Mutational analysis of a minibinder against a phage head closure protein

The target was the phage head closure protein from Variovorax.

Target sequence: MRAGALRRRVTLQSRSTDRDAYGQQSNVWTDYMTEVPADVQSLTGRALEVAQSVYSEVSHLIVVRYSDLLSDPAKVATLRAVYVNGGTTRYFNIGAAINVDEFNREINLYASEGLNRG

Starting binder sequence: DRLRREVLERFKRILDEFIAAGELDAERIRLAFAEYGRAKGLSPEEIQELFRRAVFEVVERLNEEDEHQ

Predicted complex (target, then binder):
Amino acid sequence: MRAGALRRRVTLQSRSTDRDAYGQQSNVWTDYMTEVPADVQSLTGRALEVAQSVYSEVSHLIVVRYSDLLSDPAKVATLRAVYVNGGTTRYFNIGAAINVDEFNREINLYASEGLNRG
Amino acid sequence: DRLRREVLERFKRILDEFIAAGELDAERIRLAFAEYGRAKGLSPEEIQELFRRAVFEVVERLNEEDEHQ
């Protein structure tokens, strides 16, 4: 039962597009919001089938509280989420952000798991 | 906008029909949405926006049902 507690923590990171004409590592991720309260769910069953029938890479839902820093869906779709659980670090590439019911309370982040070079 | 809400609700019903039939075929689903949205006078961009919204609202409902186990 996911009856409302955001019991996990994720760190949202943005991709730096710095000066890569010099052979620098242009795909550096920097912290955007740290230790954000979240609910991290794998999609399963019919929810997964429906999500993947249309958006084949989506596998997870991450629920966070609304923040003005997350108000632009286009910006949020460029972020990744870093989730540390039990000593394991997991990476989620965010593909879509939905402000639930447009009430600025929760944002649903639909994401694919895995390291993504962008 | 009343028209956009009407289209969103119809999109969700169309998707539910595909789910109930066990026929989750992205191409057929997109085509059905495009045909309905175009008949209602929506632009391709509006159809894509409402399509995405409808899909994830249905996914959210199904996920909550699955998580009540």
């Amino acid at each position: 039962m996911r009856a409302g507690a955001l019991r996990r923590r994720v760190t949202l990171q943005s991709r730096s597009t710095d000066r890569d004409a010099y052979g620098q590592q242009s795909n550096v991720w920097t912290d955007y919001m740290t230790e954000v309260p979240a609910d991290v769910q794998s999609l399963t069953g019919r929810a997964l089938e429906v999500a993947q029938s249309v958006y084949s890479e989506v596998s997870h839902l991450i629920v966070v509280r609304y923040s003005d820093l997350l108000s632009d869906p286009a910006k949020v779709a460029t972020l990744r989420a870093v989730y540390v659980n039990g000593g394991t670090t997991r990476y989620f590439n965010i593909g879509a952000a939905i402000n639930v019911d447009e009430f600025n309370r929760e944002i649903n982040l639909y994401a694919s798991e895995g390291l993504n070079r962008g | 906008d009343r028209l956009r809400r009407e289209v969103l609700e119809r999109f969700k019903r169309i998707l539910d029909e595909f789910i109930a039939a066990g026929e989750l075929d992205a191409e057929r689903i997109r085509l059905a949405f495009a045909e309905y949205g175009r008949a209602k006078g929506l632009s391709p961009e509006e159809i894509q926006e409402l399509f995405r919204r409808a899909v994830f609202e249905v996914v959210e409902r199904l996920n909550e049902e699955d998580e009540h186990q």

Every structure and binding effect described here was predicted by computer, and none was measured.

Design 1. With the mutations R52N/R53N, the binder was predicted to hold the target about as strongly as the starting sequence, which served as the baseline. Both positions lay in helix 3. R52 had rested against target Y55, whereas N52 hydrogen-bonded to that tyrosine and met target I98. R53 had no steady partner, and N53 only grazed target I98 and N99. Elsewhere, binder N63 gained a hydrogen bond to the backbone of target S42, while binder E60 lost one to target N108. Gains and losses may have cancelled, and the baseline was kept.

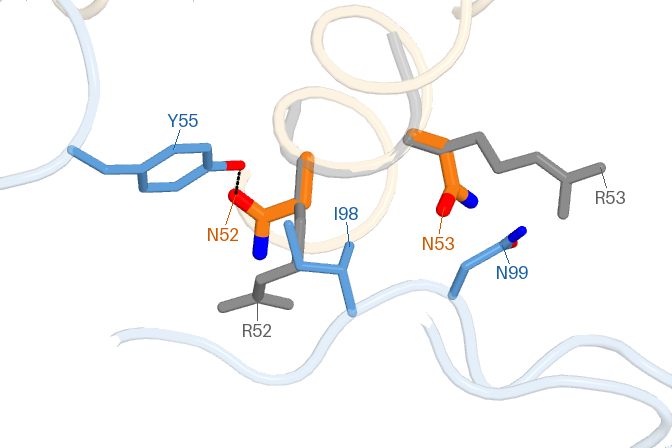
R52N/R53N near target Y55, I98 and N99, with the old binder laid onto the new pose (old side chains gray, new ones orange, target residues blue). These views use one predicted model apiece and draw its polar contacts as dashes; the text follows the consensus of the predictions, so the two can differ.

Design 2. A20E, when placed in the baseline, left predicted binding about where it was. Neither alanine nor glutamate at this helix 1 position made lasting contact with the target, which probably explained why the added charge mattered so little. The mutation was not retained.

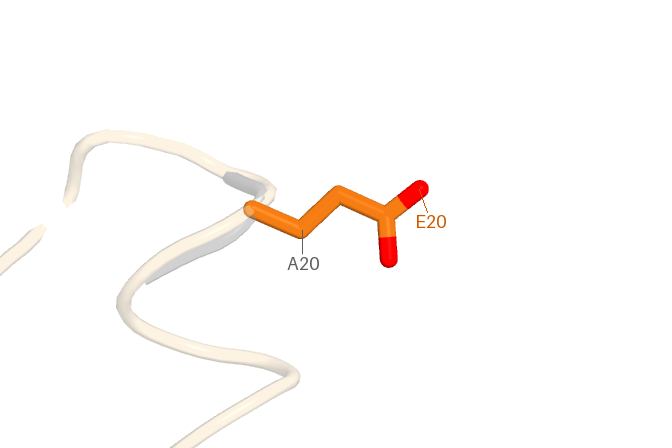
A20E, with the old binder laid onto the new pose and no target residue close enough to draw.

Design 3. Against the target, the I29T/F56Y variant was predicted to perform worse than the baseline. I29, in helix 2, had no steady contact, but F56, in helix 3, had nestled among target Y55, V58, A96, I98 and Y110. Tyrosine adds a hydroxyl that is costly to bury without a partner, so it may have suited this largely nonpolar pocket poorly. However, the variant could not be placed reliably on the target, and an effect of I29T remained possible. Both mutations were dropped.

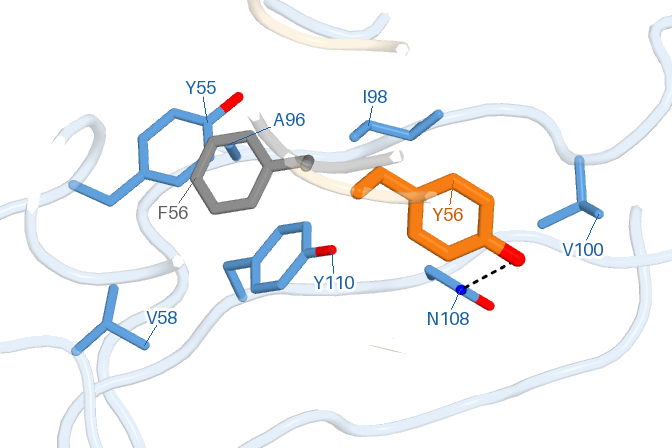
F56Y among target Y55, V58, A96, I98, V100, N108 and Y110.

Design 4. For this binder, R52I/L62V was computed to be roughly binding-neutral. In helix 3, I52 only brushed target Y55, on which the arginine had leaned. The shorter V62 kept the leucine's contacts with target R46 and A47 but no longer reached V50. New packing of binder F56 against target A51, and of binder N63 against target A47, may have offset these losses. The baseline stayed unchanged.

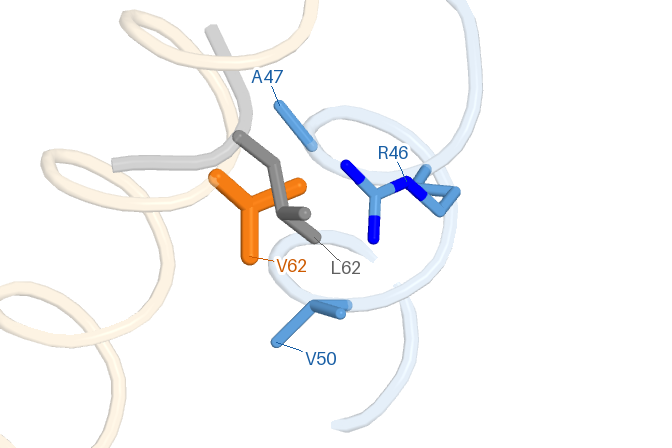
L62V beside target R46, A47 and V50.

Design 5. Taken as a pair, L24I/E60G appeared to favor binding in the model. In the loop after helix 1, I24 kept the leucine's contacts with target E49 and V50 but lost S53. In helix 3, the hydrogen bond from E60 to target N108 gave way to one from the G60 backbone to target Y110. Removing the side chain may have let the helix approach more closely, although the two mutations were not tested apart. Binder R52 also gained a hydrogen bond to the backbone of target V54. This design became the baseline.

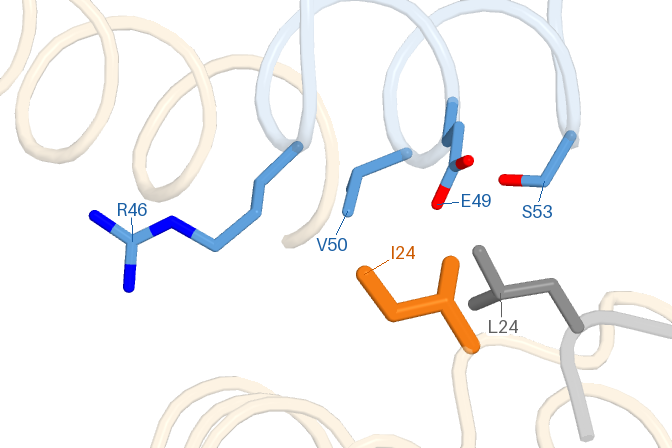
L24I beside target R46, E49, V50 and S53.

Design 6. Once mutated by I24L/D66E, the binder was expected to bind more strongly than the baseline. The restored leucine regained target S53. Near the end of helix 3, D66 had formed a salt bridge with target R46, whereas E66 lay against target G45 and hydrogen-bonded to the backbone of R46 and A47. These two residues begin a target helix, where exposed backbone amides commonly welcome a carboxylate, and glutamate's extra methylene plausibly supplied the reach. Neither mutation was isolated, and both passed into the baseline, now the starting sequence plus E60G/D66E.

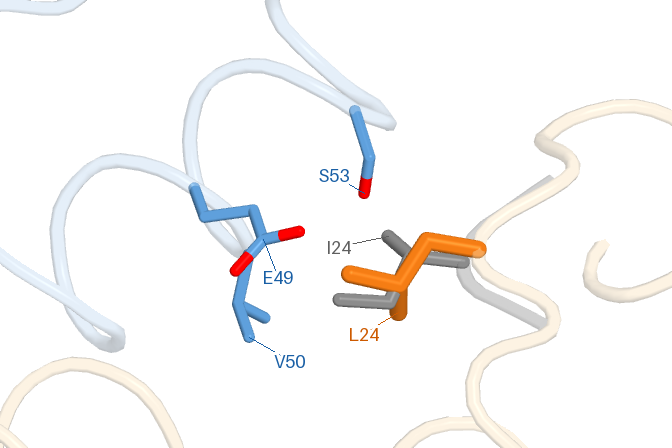
I24L near target E49, V50 and S53, with the old binder laid onto the new pose.

Design 7. A26G, introduced into the baseline, shifted predicted binding favorably. The alanine, in helix 2, had only skimmed target S53 and V54, while the glycine formed a backbone-to-backbone hydrogen bond with S53. Losing the methyl group probably gave the main chain the room or flexibility to make this bond. Binder L15 also gained contact with target V50, although the backbone of binder F56 lost a hydrogen bond to target Y110. A26G was carried forward.

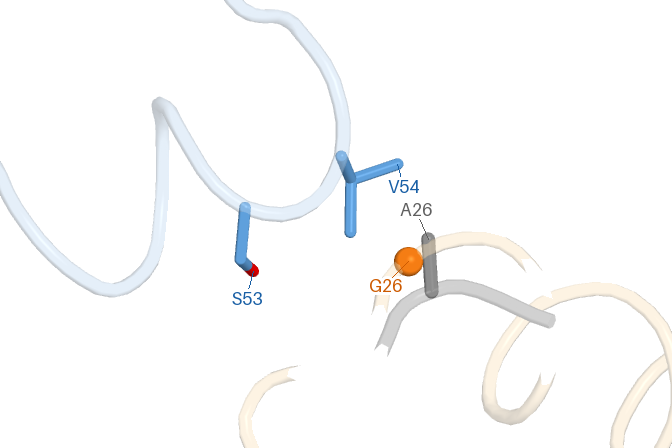
A26G beside target S53 and V54.

Design 8. In the predictions, the L24Y/N63K variant performed far worse than the baseline. The loop leucine had touched target E49 and V50, but the bulkier tyrosine met only V50. In helix 3, K63 preserved the asparagine's hydrogen bond to target Q41 and added packing against L43 and A47. Nearby, however, binder V59 lost target A47, binder E66 lost target G45, and binder E67 lost its hydrogen bond to target Q41. The long lysine may have displaced its neighbors, though the tyrosine could equally have been responsible. Neither was kept.

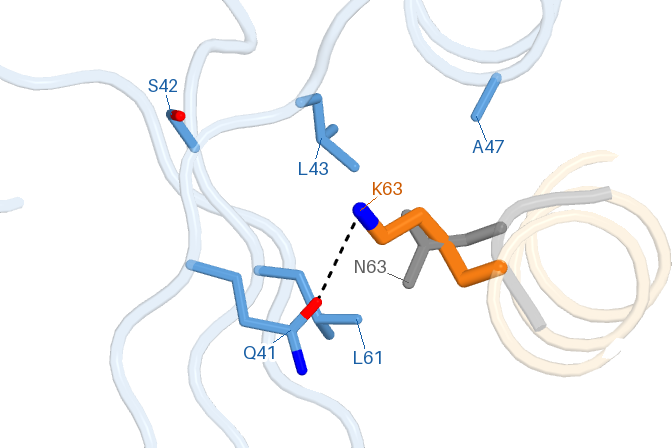
N63K among target Q41, S42, L43, A47 and L61.

Design 9. For this binder, R52M was predicted to hinder binding. In this baseline the arginine lay against target Y55 and A96, whereas methionine made only glancing contact with G95 and A96. Binder V55 also lost its hold on target Y55, so looser packing around that ring was a likely cause. Replacing R52 had been tolerated in designs 1 and 4, but alongside second mutations and before the arginine had acquired its A96 contact. R52 was retained.

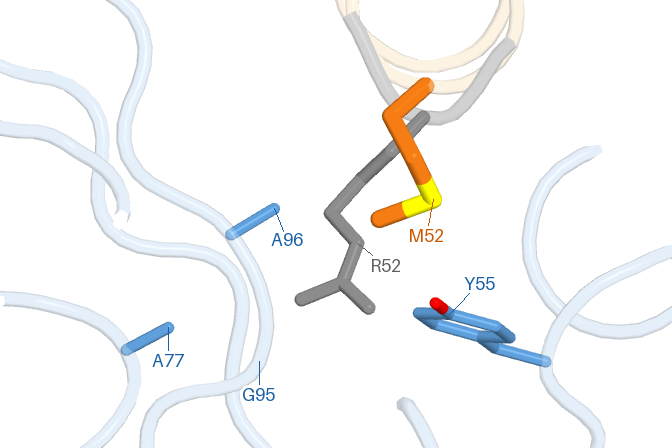
R52M near target Y55, A77, G95 and A96.

Design 10. Taken together, L24A/V55W appeared to disfavor modelled binding strongly. Shortening the loop leucine to alanine gave up target E49 and V50, leaving a faint contact with S53. In helix 3, V55 had sat against target V54 and Y55, and the tryptophan extended this to V50 and S53, with a hydrogen bond to the V50 backbone. Meanwhile, binder L15 lost target V50, and binder R30 lost its hydrogen bond to the backbone of target V54. The large ring may have crowded out other partners, or the alanine may have left a gap. The pair was discarded.

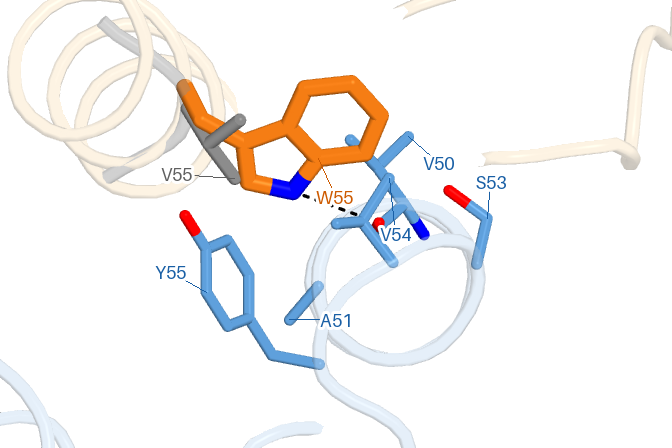
V55W among target V50, A51, S53, V54 and Y55.

Design 11. Carrying F56M/N63H, both in helix 3, the binder was predicted to bind far less strongly than the baseline. M56 kept most of the phenylalanine's partners and made a backbone hydrogen bond to target Y110, but it did not reach target V58. H63 maintained the hydrogen bond to target Q41 and added packing against L43 and L61. The hydrogen bonds from binder G26 to target S53 and from binder E67 to target Q41 disappeared. A flexible methionine may have filled the pocket less well than a flat ring, though its effect was not isolated. The baseline stood.

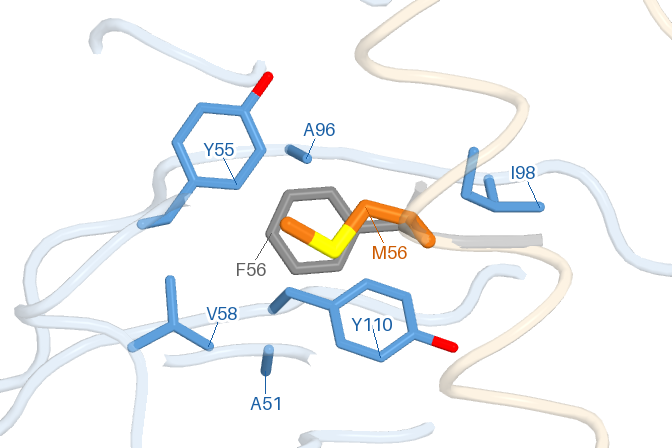
F56M among target A51, Y55, V58, A96, I98 and Y110.

Design 12. E17D, when placed in the baseline, left computed binding essentially unchanged. The mutation shortened a helix 1 side chain while preserving its charge, and neither residue engaged the target steadily. It was not carried forward.

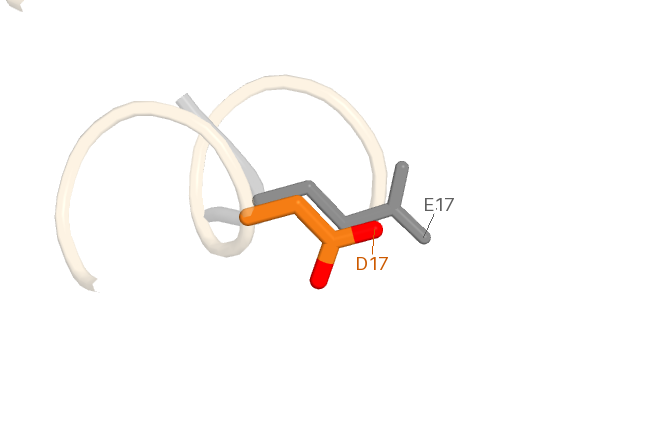
E17D, with no target residue near enough to be shown.

Design 13. The V59Q/N63R variant was predicted to fare far worse against the target than the baseline. V59, in helix 3, had been surrounded by target L43, A47, V50, A51 and Y110, while N63 had hydrogen-bonded to target Q41. No dependable bound arrangement emerged, so the new contacts were unknown. A longer, polar glutamine would plausibly fit badly in the valine's nonpolar niche, and arginine might have added crowding one turn away. Both mutations were set aside.

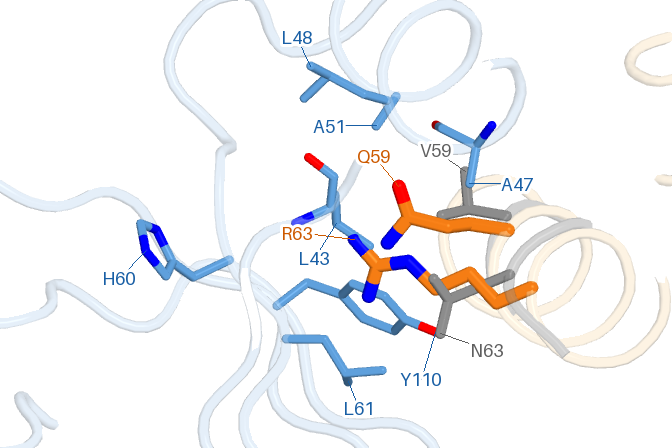
V59Q/N63R, with the variant laid onto the earlier design's pose near target L43, A47, L48, A51, H60, L61 and Y110.

Design 14. For this binder, F56I/N63V was computed to hinder binding severely. The variant's position on the target was uncertain, leaving only chemical inference. Isoleucine lacks the broad ring with which F56 had spanned the pocket between target Y55 and Y110, and a valine side chain cannot reproduce the hydrogen bond from N63 to target Q41. Both replacements are also β-branched, a shape that helices accommodate less readily. Neither entered the baseline.

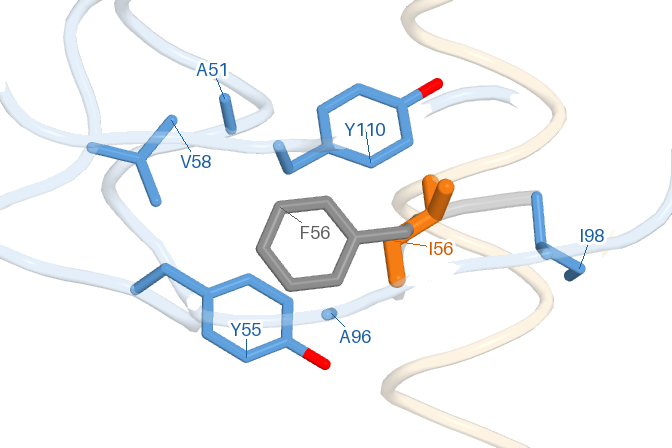
F56I among target A51, Y55, V58, A96, I98 and Y110.

Design 15. Taken jointly, I29K/F56V appeared to disfavor predicted binding by a wide margin. In this baseline I29 touched target V54 from helix 2, and F56 occupied its usual pocket. The variant yielded no trustworthy complex. Lysine would bring a charge to a nonpolar contact, and valine would probably leave much of the pocket empty, so either could have contributed. The baseline was again kept.

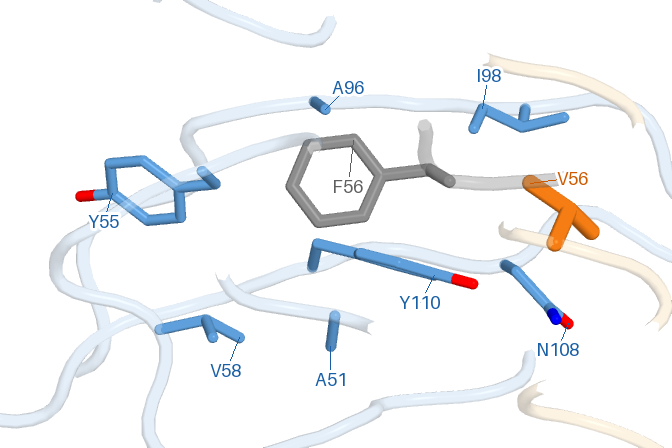
F56V among target A51, Y55, V58, A96, I98, N108 and Y110.

Design 16. With F51Q/N63H in helix 3, the binder was predicted to bind more strongly than the baseline. F51 had rested against target V54 and Y55, whereas Q51 hydrogen-bonded to Y55. The backbone of binder R52 gained a hydrogen bond to the same tyrosine, while that of binder G60 lost its bond to target Y110. H63 kept the link to target Q41 and laid its ring against L43 and L61. Histidine had made the same contacts in design 11, which pointed to F56M as the likelier liability there, but the gain here could not be assigned to either mutation alone. Both were retained.

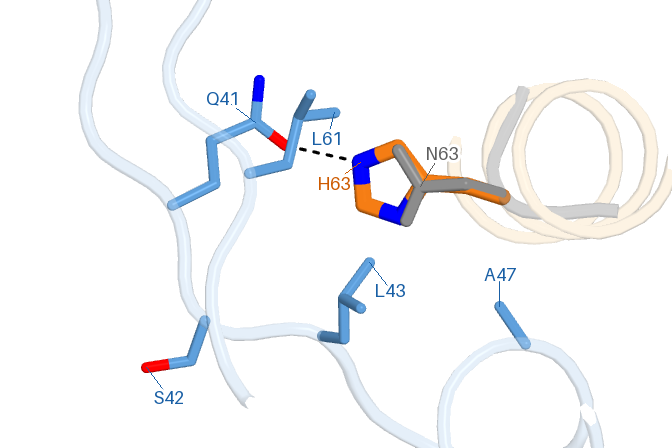
N63H among target Q41, S42, L43, A47 and L61.

Design 16 was the best overall. It differed from the starting binder by A26G/F51Q/E60G/N63H/D66E and was predicted to bind far better, with a confidently modelled interface.

Final binder sequence: DRLRREVLERFKRILDEFIAAGELDGERIRLAFAEYGRAKGLSPEEIQELQRRAVFEVVGRLHEEEEHQ

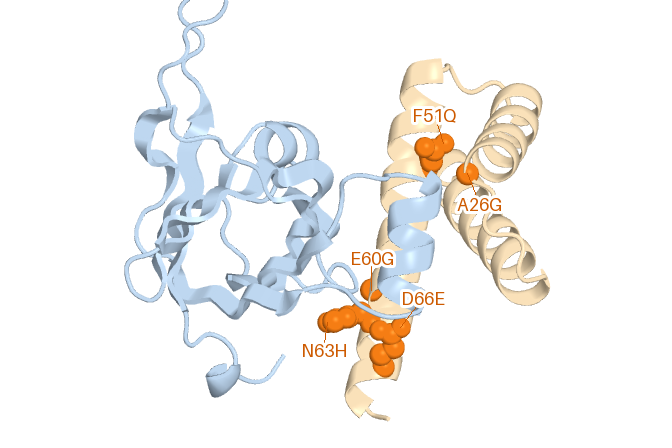
The whole final complex, with the target pale blue, the binder pale orange and the side chains that differ from the start as orange spheres.

The predictions favored a nonpolar core carried by binder helix 3. This meant phenylalanine at 56 for the pocket of target Y55, V58, A96, I98 and Y110, compact valines at 55 and 59, and an aliphatic residue at 62. Binder L15, I19 and L24 covered target V50, while binder I29 and R30 held target V54. Around this core, the favored design offered glutamine at 51 and arginine at 52 to target Y55, histidine at 63 to target Q41, and glutamate at 66 to the backbone of target R46 and A47. Glycine was favored at 26 and accompanied a gain at 60, although neither glycine's hydrogen bond persisted in the final interface.

The predictions disfavored every design that replaced binder F56, as well as methionine at 52. They also went against paired mutations that placed alanine or tyrosine at 24, threonine or lysine at 29, tryptophan at 55, glutamine at 59, or a long cationic side chain at 63, although individual blame remained uncertain. The mutations at 17 and 20, which had no steady contact with the target, made little predicted difference.